# Editing a minibinder against a putative iron-siderophore ABC transporter

The target is a putative iron-siderophore ABC transporter (ATP-binding protein) from Tissierellia; the sequence shown may be one domain of it.

Target sequence: MNHLDEPLNNLDMKHSVEIMKTLRRLVDELGKTVGLVVHDINFASCYSDYVVILNNGRIAKEGGVDEIINKEILEDIYKIEFNIQDIKNNRICVYY

The starting binder is an 83-residue minibinder.

Starting design: MSEKQYEETAKEVFKRIIRAKRNSPLKFLMVDIILTGEQKEFKKELGKELAKVAKKSGRFKVYYLELDEDKDNGLSVFILDKN

Modelled complex:
């Protein structure tokens, strides 16, 4: 129960994807500007137009998704190696 | 971070969302706020402050999507009231 207190980190994959797609439709079809907090860079990469990255409570970087999902930028923020791959219309951040 | 630092960060985030919308070639945006770094209390506290500032601004409707019976396991969504 308490192990599930972080949003999206504790969702199963299907539920998370359904929520993100619904929010994408609010933007694309219903003309809304929507903001949300995510913890997975790949949700931001796949669904966002604009990204704000907070590190230790401070804004580390912000910009359009295509600008932010960038090897050099992400490696500088996260301090681990990243590779960015295009798979099926999505840019996937690989960091394992 | 102090409560005042969280409040200041939250206000700055929302200023940047509004500026991003104004300056974007897209009229309507999905903006993801990514929290990196330390402990889940930090992430929770900042998320709570983001919601407070968004509501207080009068510019956003704030929704909390409960993901299960644990009220702390949810997703805060901010929808800008005017385009």
């Amino acid at each position: 129960m308490n192990h599930l207190d972080e949003p999206l980190n504790n969702l199963d994959m299907k539920h998370s994807v359904e929520i993100m797609k619904t929010l994408r439709r609010l933007v694309d079809e219903l003309g809304k500007t929507v903001g949300l907090v995510v913890h997975d860079i790949n949700f931001a990469s796949c669904y966002s137009d604009y990204v704000v990255i907070l590190n230790n409570g401070r804004i580390a970087k912000e910009g359009g998704v295509d600008e932010i999902i960038n090897k050099e930028i992400l490696e500088d923020i996260y301090k681990i190696e990243f590779n960015i791959q295009d798979i099926k219309n999505n840019r996937i951040c690989v960091y394992y | 971070m102090s409560e005042k630092q969280y409040e200041e960060t939250a206000k700055e985030v929302f200023k940047r969302i509004i500026r991003a919308k104004r300056n974007s070639p897209l009229k309507f945006l999905m903006v993801d706020i990514i929290l990196t770094g330390e402990q889940k209390e930090f992430k929770k506290e900042l998320g709570k402050e983001l919601a407070k500032v968004a509501k207080k601004s009068g510019r956003f409707k704030v929704y909390y999507l409960e993901l299960d019976e644990d009220k702390d396991n949810g997703l805060s969504v901010f929808i800008l009231d005017k385009n």

Every structure and every binding effect described here is a computational prediction, not a laboratory measurement.

## Trial 1: G74W, L75T and L80R

The first template is the starting design, and this trial changes three binder residues near its C-terminal end: G74 in a loop, and L75 and L80 on strand 3. Together the edits are predicted to be damaging. In the template, the binder's L75 rests against the target's L8 and L36, while L80 covers the target's T33 and pairs with it through the backbone. T75 keeps only a slight contact with the target's V37, and R80 keeps the backbone pairing but not the side-chain cover. W74 finds no lasting partner on the target, and the whole binder shifts in its pose. The loss of greasy surface at 75 and 80 probably contributes, though three edits made at once can't be separated. The template stays as it was.

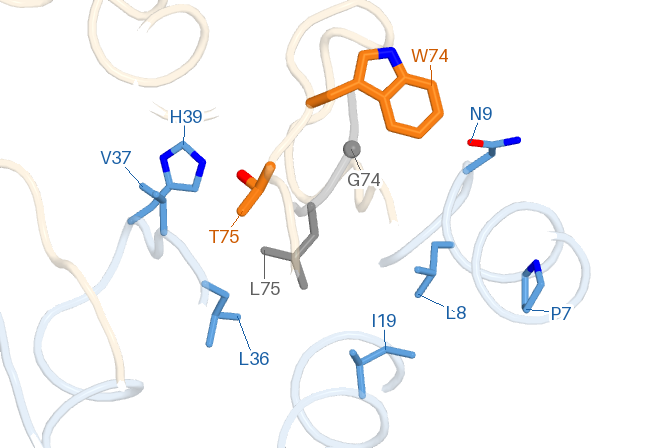
Close-up of G74W and L75T, with the old side chains in gray, the new ones in orange and the target's residues, including P7, L8, L36 and V37, in blue. Only one of the repeated predictions is pictured each time, with dashes for its possible hydrogen bonds; the text follows the consensus of the predictions, so the two can differ.

## Trial 2: R16K

The binder's R16 sits on helix 1, facing the target's I59 and E62, and the edit swaps it for lysine. The predicted effect is positive, and K16 is carried forward into the template. The local picture hardly changes: either side chain lies against I59 and E62 and forms a salt bridge with E62. Both residues are positively charged, which suits the target's acidic E62. That explains why the swap can be accepted, but not why it helps. Elsewhere, the binder's K21 gains a hydrogen bond to the target's T33 and L67 reaches I19, while T9 loses its contact with G57. These small shifts don't settle the reason for the gain.

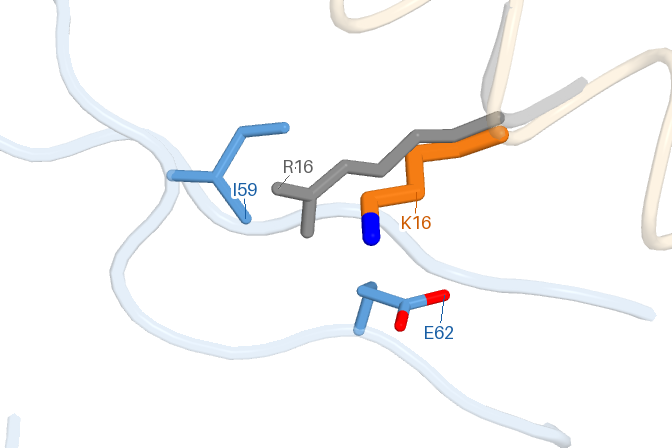
Close-up of R16K beside the target's I59 and E62.

## Trial 3: L80R

This trial takes L80R on its own, placing arginine on strand 3 next to the target's T33. The modelled interface deteriorates badly, and the template keeps L80. R80 still pairs with T33 through the backbone and still lies against it, so the direct contacts look much the same. The differences are nearby: the binder's K21 loses its hydrogen bond to T33, and L35 and K43 both lose contact with the target's H39. A likely reason is that a long, charged side chain is a poor replacement for a greasy one here, but the contacts alone don't account for so large a drop.

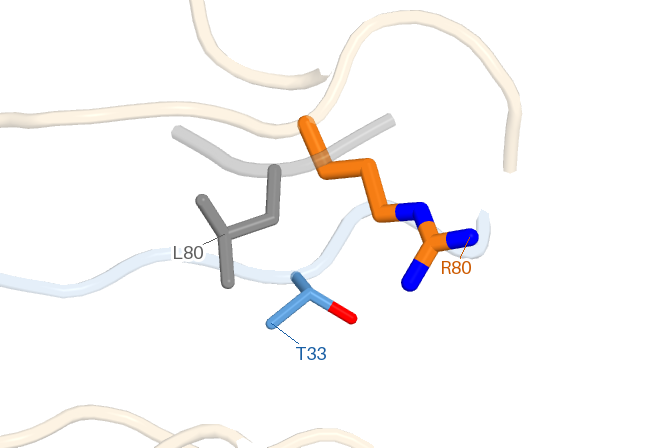
Close-up of L80R beside the target's T33.

## Trial 4: M1Q, A20G and F28W

Three binder positions change here: M1 at the N-terminus, A20 on helix 1 and F28 in the loop before strand 1. The result is a much poorer predicted binder, and none of the edits is kept. M1 had rested on the target's G57; Q1 turns to N56, touching it and forming a side-chain hydrogen bond to its backbone. A20 had lain against Y50, but G20, with no side chain, makes no lasting contact. F28 had covered G31 and K32, whereas W28 only grazes V27 and D49. One new hydrogen bond apparently doesn't make up for the lost contacts, but the trial can't say which edit costs most.

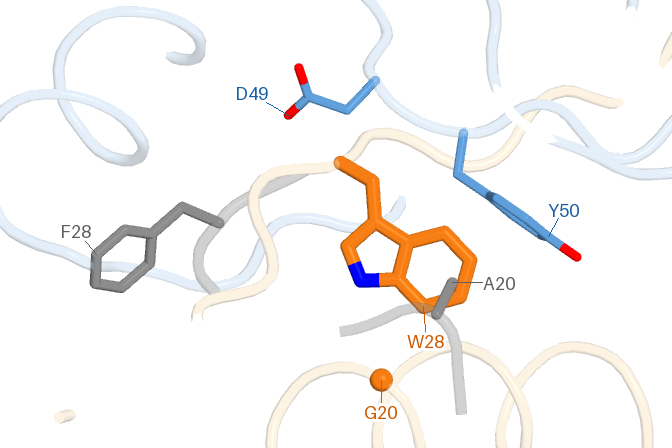
Close-up of A20G and F28W near the target's D49 and Y50, with the old binder laid onto the new pose.

## Trial 5: T36V

The binder's T36 lies in the loop just after strand 1, near the target's L54 and Y78. Changing it to valine is predicted to be tolerated, with no real difference either way, so T36 remains in the template. The backbone pairing with L54 survives, and V36 adds contacts with N55 and I77 to the one with Y78. Against that, the binder's K21 loses its hydrogen bond to T33. Valine is greasier than threonine and similar in size, which may be why it fits easily; the extra contacts bring no predicted benefit.

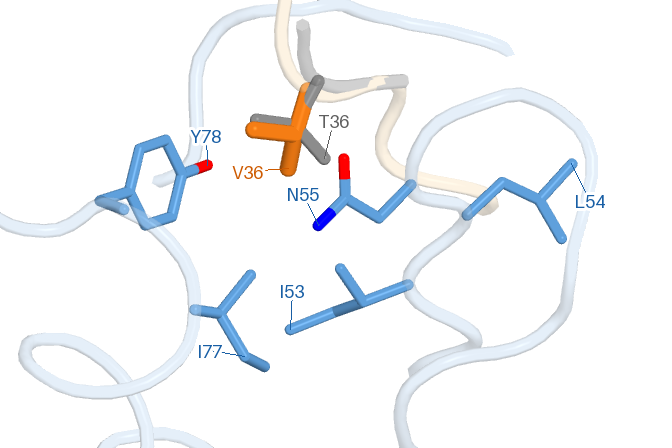
Close-up of T36V among the target's L54, N55, I77 and Y78.

## Trial 6: I34L

I34 is in the middle of strand 1, with its side chain among the target's I41, A44, V51 and I53. Replacing it with leucine is predicted to be damaging, and the template keeps I34. In the new model, L34 leaves that greasy group and lies against I77 and Y78 instead. One of its two backbone partners on the target, V52, is lost, while L54 remains. Leucine is as greasy as isoleucine but differently shaped, so the likely problem is fit to this site rather than polarity.

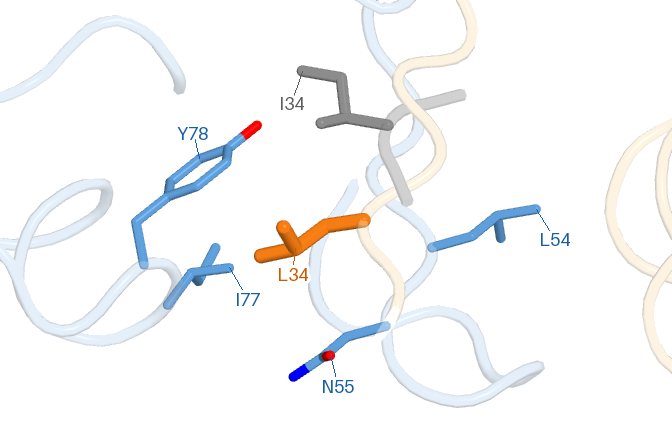
Close-up of I34L near the target's L54, I77 and Y78, with the old binder laid onto the new pose.

## Trial 7: T36L

Position 36 returns, this time with the larger leucine. Once more the predicted effect is neutral, and T36 stays. L36 keeps the backbone pairing with the target's L54 and the contact with Y78, and adds I53 and N55. Together with the valine trial, this suggests a spot with room for greasy side chains of different sizes, where filling that room earns little.

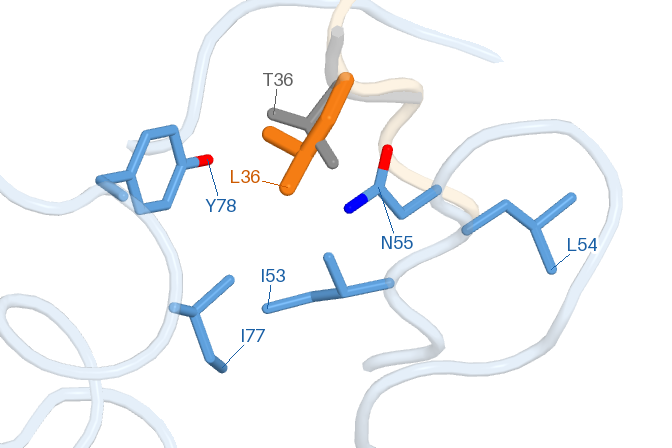
Close-up of T36L among the target's I53, L54, N55 and Y78.

## Trial 8: I34G

Here I34 becomes glycine, which removes the side chain altogether. The change makes a poorer predicted binder, and I34 is retained. G34 loses the contacts with the target's I41, A44, V51 and I53 as well as the backbone pairing with V52 and L54, leaving only a faint touch on H39. The pose shifts too, and the neighboring I33 loses its contacts with V37 and L54. The simplest inference is that the strand needs a greasy side chain here.

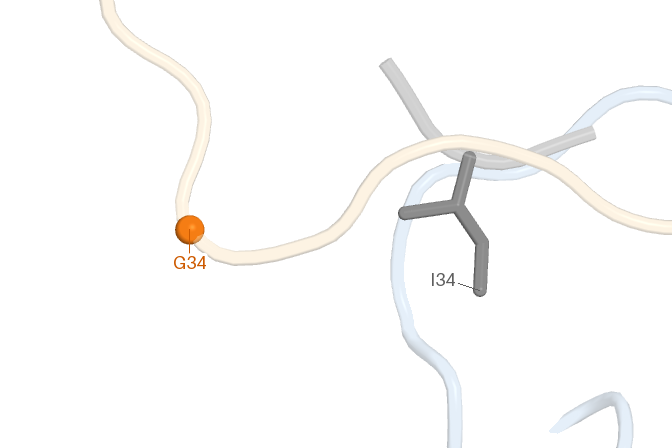
Close-up of I34G, with the old binder laid onto the new pose and no target residue close enough to be drawn.

## Trial 9: K21H, M30T and F78W

This trial edits K21 on helix 1, M30 on strand 1 and F78 on strand 3. The combination is predicted to be strongly damaging, and the template is unchanged. H21 keeps both the hydrogen bond and the contact with the target's T33, and W78 keeps its backbone pairing and contact with G35. M30 is where the local contacts thin out. The methionine reaches M20, L23, R24, L36, Y47 and S48; T30 reaches only L36 and S48, and its backbone no longer bonds to D49. A shorter, more polar side chain probably fills this area poorly, though the other two edits can't be cleared of blame.

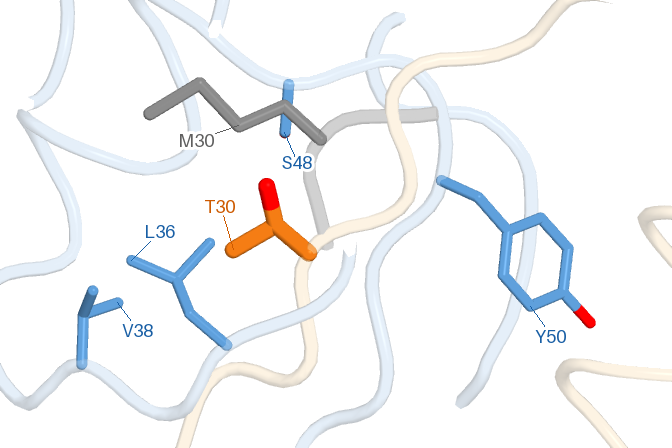
Close-up of M30T near the target's L36, S48 and Y50, with the old binder laid onto the new pose.

## Trial 10: D68Y

The binder's D68 sits in a loop and has no lasting contact with the target. Changing it to tyrosine leaves the predicted binding about where it was, so D68 stays. Y68 does gain a contact, lying against the target's I19. An aromatic ring can plausibly rest on a greasy isoleucine, but in this model the added contact has no clear value.

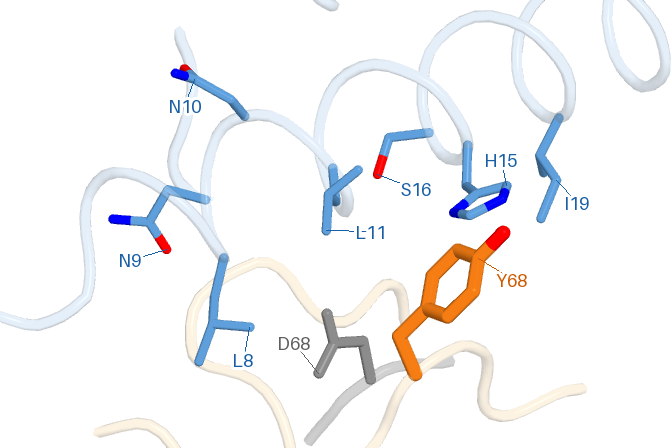
Close-up of D68Y near the target's L11, H15 and I19.

## Trial 11: D32V, I34L and K43H

Two edits fall on strand 1, D32V and I34L, and the third, K43H, is on helix 2. As a set they are predicted to be advantageous, so V32, L34 and H43 join K16 in the template. D32 had used its side chain to hydrogen-bond to the backbone of the target's A44; V32 gives that up but touches L36 as well as A44 and S48. L34 now sits against V38, H39, I41 and I53 and keeps both backbone partners, unlike in the trial of I34L alone. H43 holds the same neighbors as K43, V37 and H39. Replacing a charged aspartate with a greasy valine may suit this surface, but the gain belongs to the set, not to any one edit.

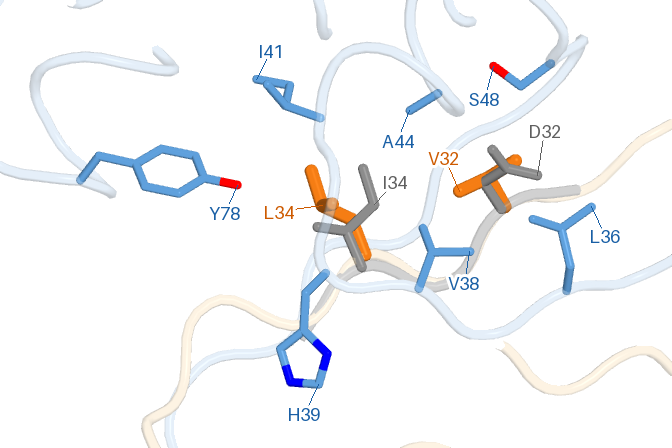
Close-up of D32V and I34L among the target's L36, V38, H39, I41 and A44.

## Trial 12: E12Y, L65R and E69L

The edits here are E12Y on helix 1, L65R on strand 2 and E69L in the loop that follows strand 2. The modelled interface deteriorates sharply, and the template doesn't change. Two of the positions gain contacts: Y12 settles against the target's I59, and R65 forms a salt bridge with D12 and a hydrogen bond to the backbone of L8. At position 69 the template's glutamate touches N10 and L11 and hydrogen-bonds to the backbone of L11. L69 can't make that side-chain bond, and moves to S16 and F43. That loss may matter, but the trial doesn't isolate it.

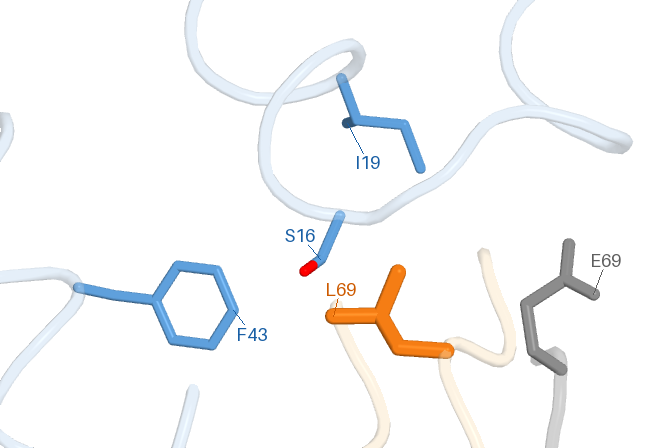
Close-up of E69L near the target's S16, I19 and F43, with the old binder laid onto the new pose.

## Trial 13: L34I, E69S and L75I

This trial restores isoleucine at 34 and also changes E69 in its loop and L75 on strand 3. The predicted effect is negative, and L34, E69 and L75 all remain. I34 regains the target's A44 but gives up V38 and H39, with its backbone pairing intact. S69 is too short to keep the glutamate's contacts with N10 and L11, and touches D12 instead. I75 holds on to V38 and F43 but loses L11. Each site gives up something, and the share of each is unknown.

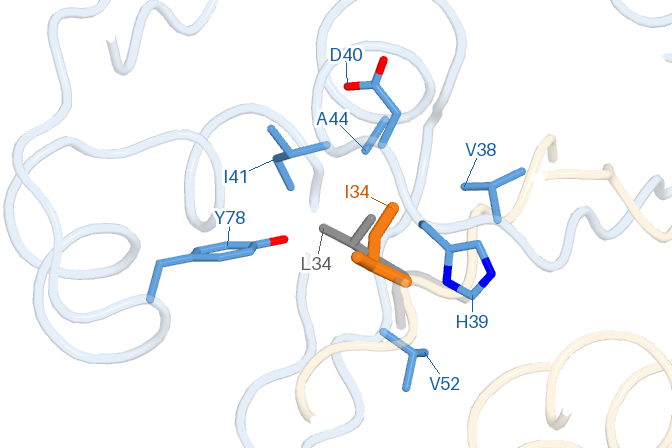
Close-up of L34I near the target's V38, H39, I41 and A44.

## Trial 14: V31F

V31 is on strand 1, pairing through its backbone with the target's V34 and L36 while its side chain meets Y50. Phenylalanine in its place gives a far poorer predicted binder, and V31 stays. F31 keeps the pairing and the contact with Y50, and even adds T33. Next door, however, the binder's L29 loses a backbone hydrogen bond to T33, and M30 loses V34. The larger aromatic ring may crowd the strand's neighbors, although the contacts explain only part of the fall.

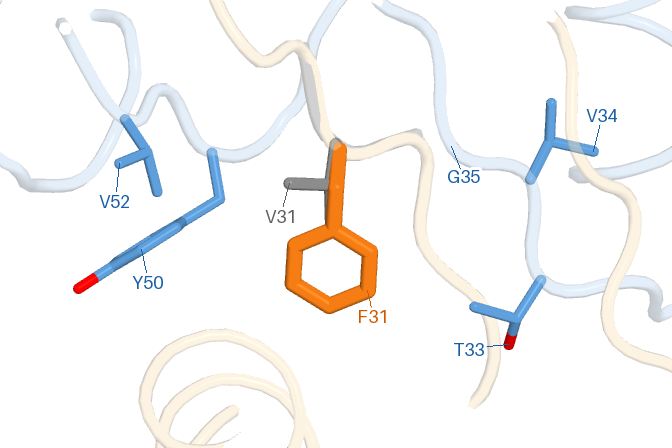
Close-up of V31F near the target's T33, V34 and Y50.

## Trial 15: L29E, E69H and I79L

The binder changes at L29 on strand 1, E69 in its loop and I79 on strand 3. This group is predicted to be severely damaging, and the template holds. L29 had lain against the target's D49 with a backbone hydrogen bond to T33. E29 loses both, touching V27 while its backbone bonds to D49. H69 drops N10 and L11 for D12 and M13, and L79 trades K32 and V34 for G35. Putting a negative charge near the acidic D49 is a plausible fault, but it isn't tested separately.

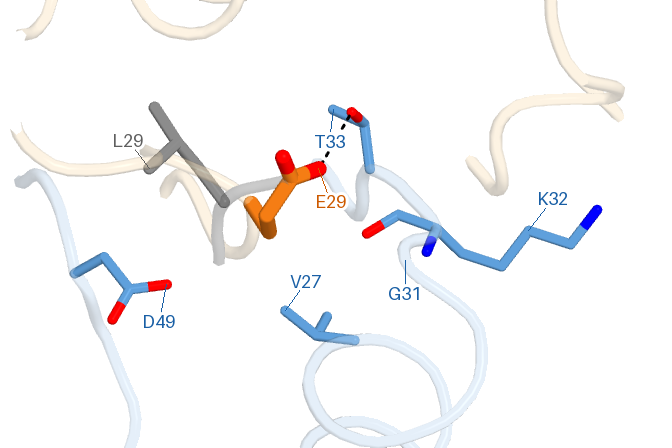
Close-up of L29E near the target's V27, T33 and D49.

## Trial 16: A20K

A20, on helix 1, lies against the target's Y50, and this edit gives it a long, charged side chain. It makes a poorer predicted binder, so A20 is kept. K20 still touches Y50, but farther off the binder's L26 loses D49 and T36 loses I77. Perhaps a small side chain simply suits this place better than a bulky charged one; the contacts show no more direct cause.

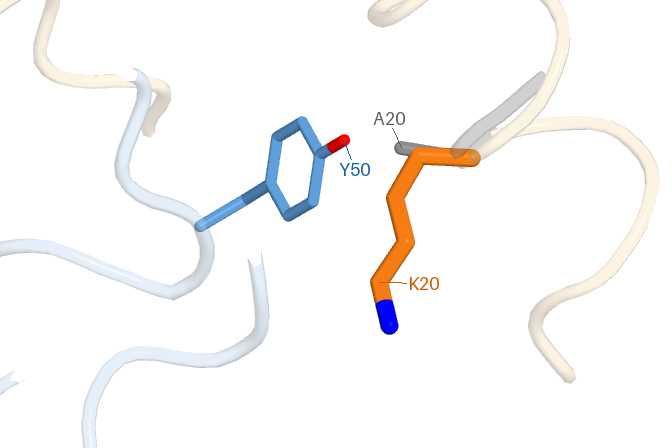
Close-up of A20K beside the target's Y50.

## Trial 17: T36V, G37N and E69K

Two neighboring loop residues change, T36 and G37, along with E69. The trio is predicted to be damaging, and none is adopted. V36 gains N55 and a backbone pairing with N56, but can't replace the hydrogen bond that T36's side chain makes to the backbone of L54. N37 forms a new hydrogen bond to N55. K69 reverses the glutamate's charge, loses N10 and L11, and just brushes S16. Since T36V alone was neutral in an earlier template, the other edits are likelier causes, though the background has changed since then.

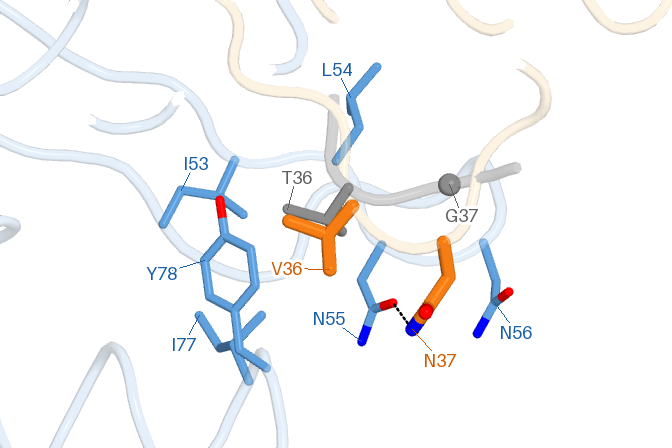
Close-up of T36V and G37N among the target's L54, N55, N56 and Y78.

## The final design

The best design overall is the template set in trial 11, which carries R16K, D32V, I34L and K43H. It is predicted to be a far better binder than the starting design, and its modelled interface is confident.

Final design: MSEKQYEETAKEVFKKIIRAKRNSPLKFLMVVILLTGEQKEFHKELGKELAKVAKKSGRFKVYYLELDEDKDNGLSVFILDKN

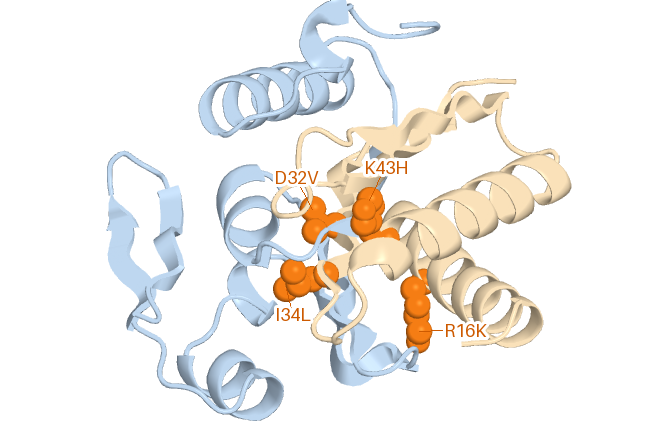
The whole final complex, with the target in pale blue, the binder in pale orange and the side chains that differ from the start as orange spheres.

## What this target wants from a binder

The predictions favor a binder whose strand 1, residues 29 to 35, pairs along the target's strands and presents mostly greasy side chains. Position 34 needs one of good size: glycine is damaging, while the choice between isoleucine and leucine seems to depend on the neighbors. Valine at 32 belongs to the winning set, but its own share is unproven. Position 31 favors valine over phenylalanine. Leucine at 29 and methionine at 30 look worth keeping, though their replacements were tried only in company.

On strand 3, leucine at 80 is the clearest requirement, since arginine alone is strongly damaging. Leucine at 75 also looks useful, on weaker evidence. On helix 1, a positive charge at 16 meets the target's E62, with lysine favored over arginine, and position 20 favors small alanine over lysine. Glutamate at 69 is worth holding: all four replacements came in losing groups, and each lost the contacts with N10 and L11. Position 36 is forgiving, accepting threonine, valine or leucine.

What to avoid, then, is charge on the greasy strands, bulk at 31, and faith in contact gains alone. Several edits here add contacts without any predicted improvement.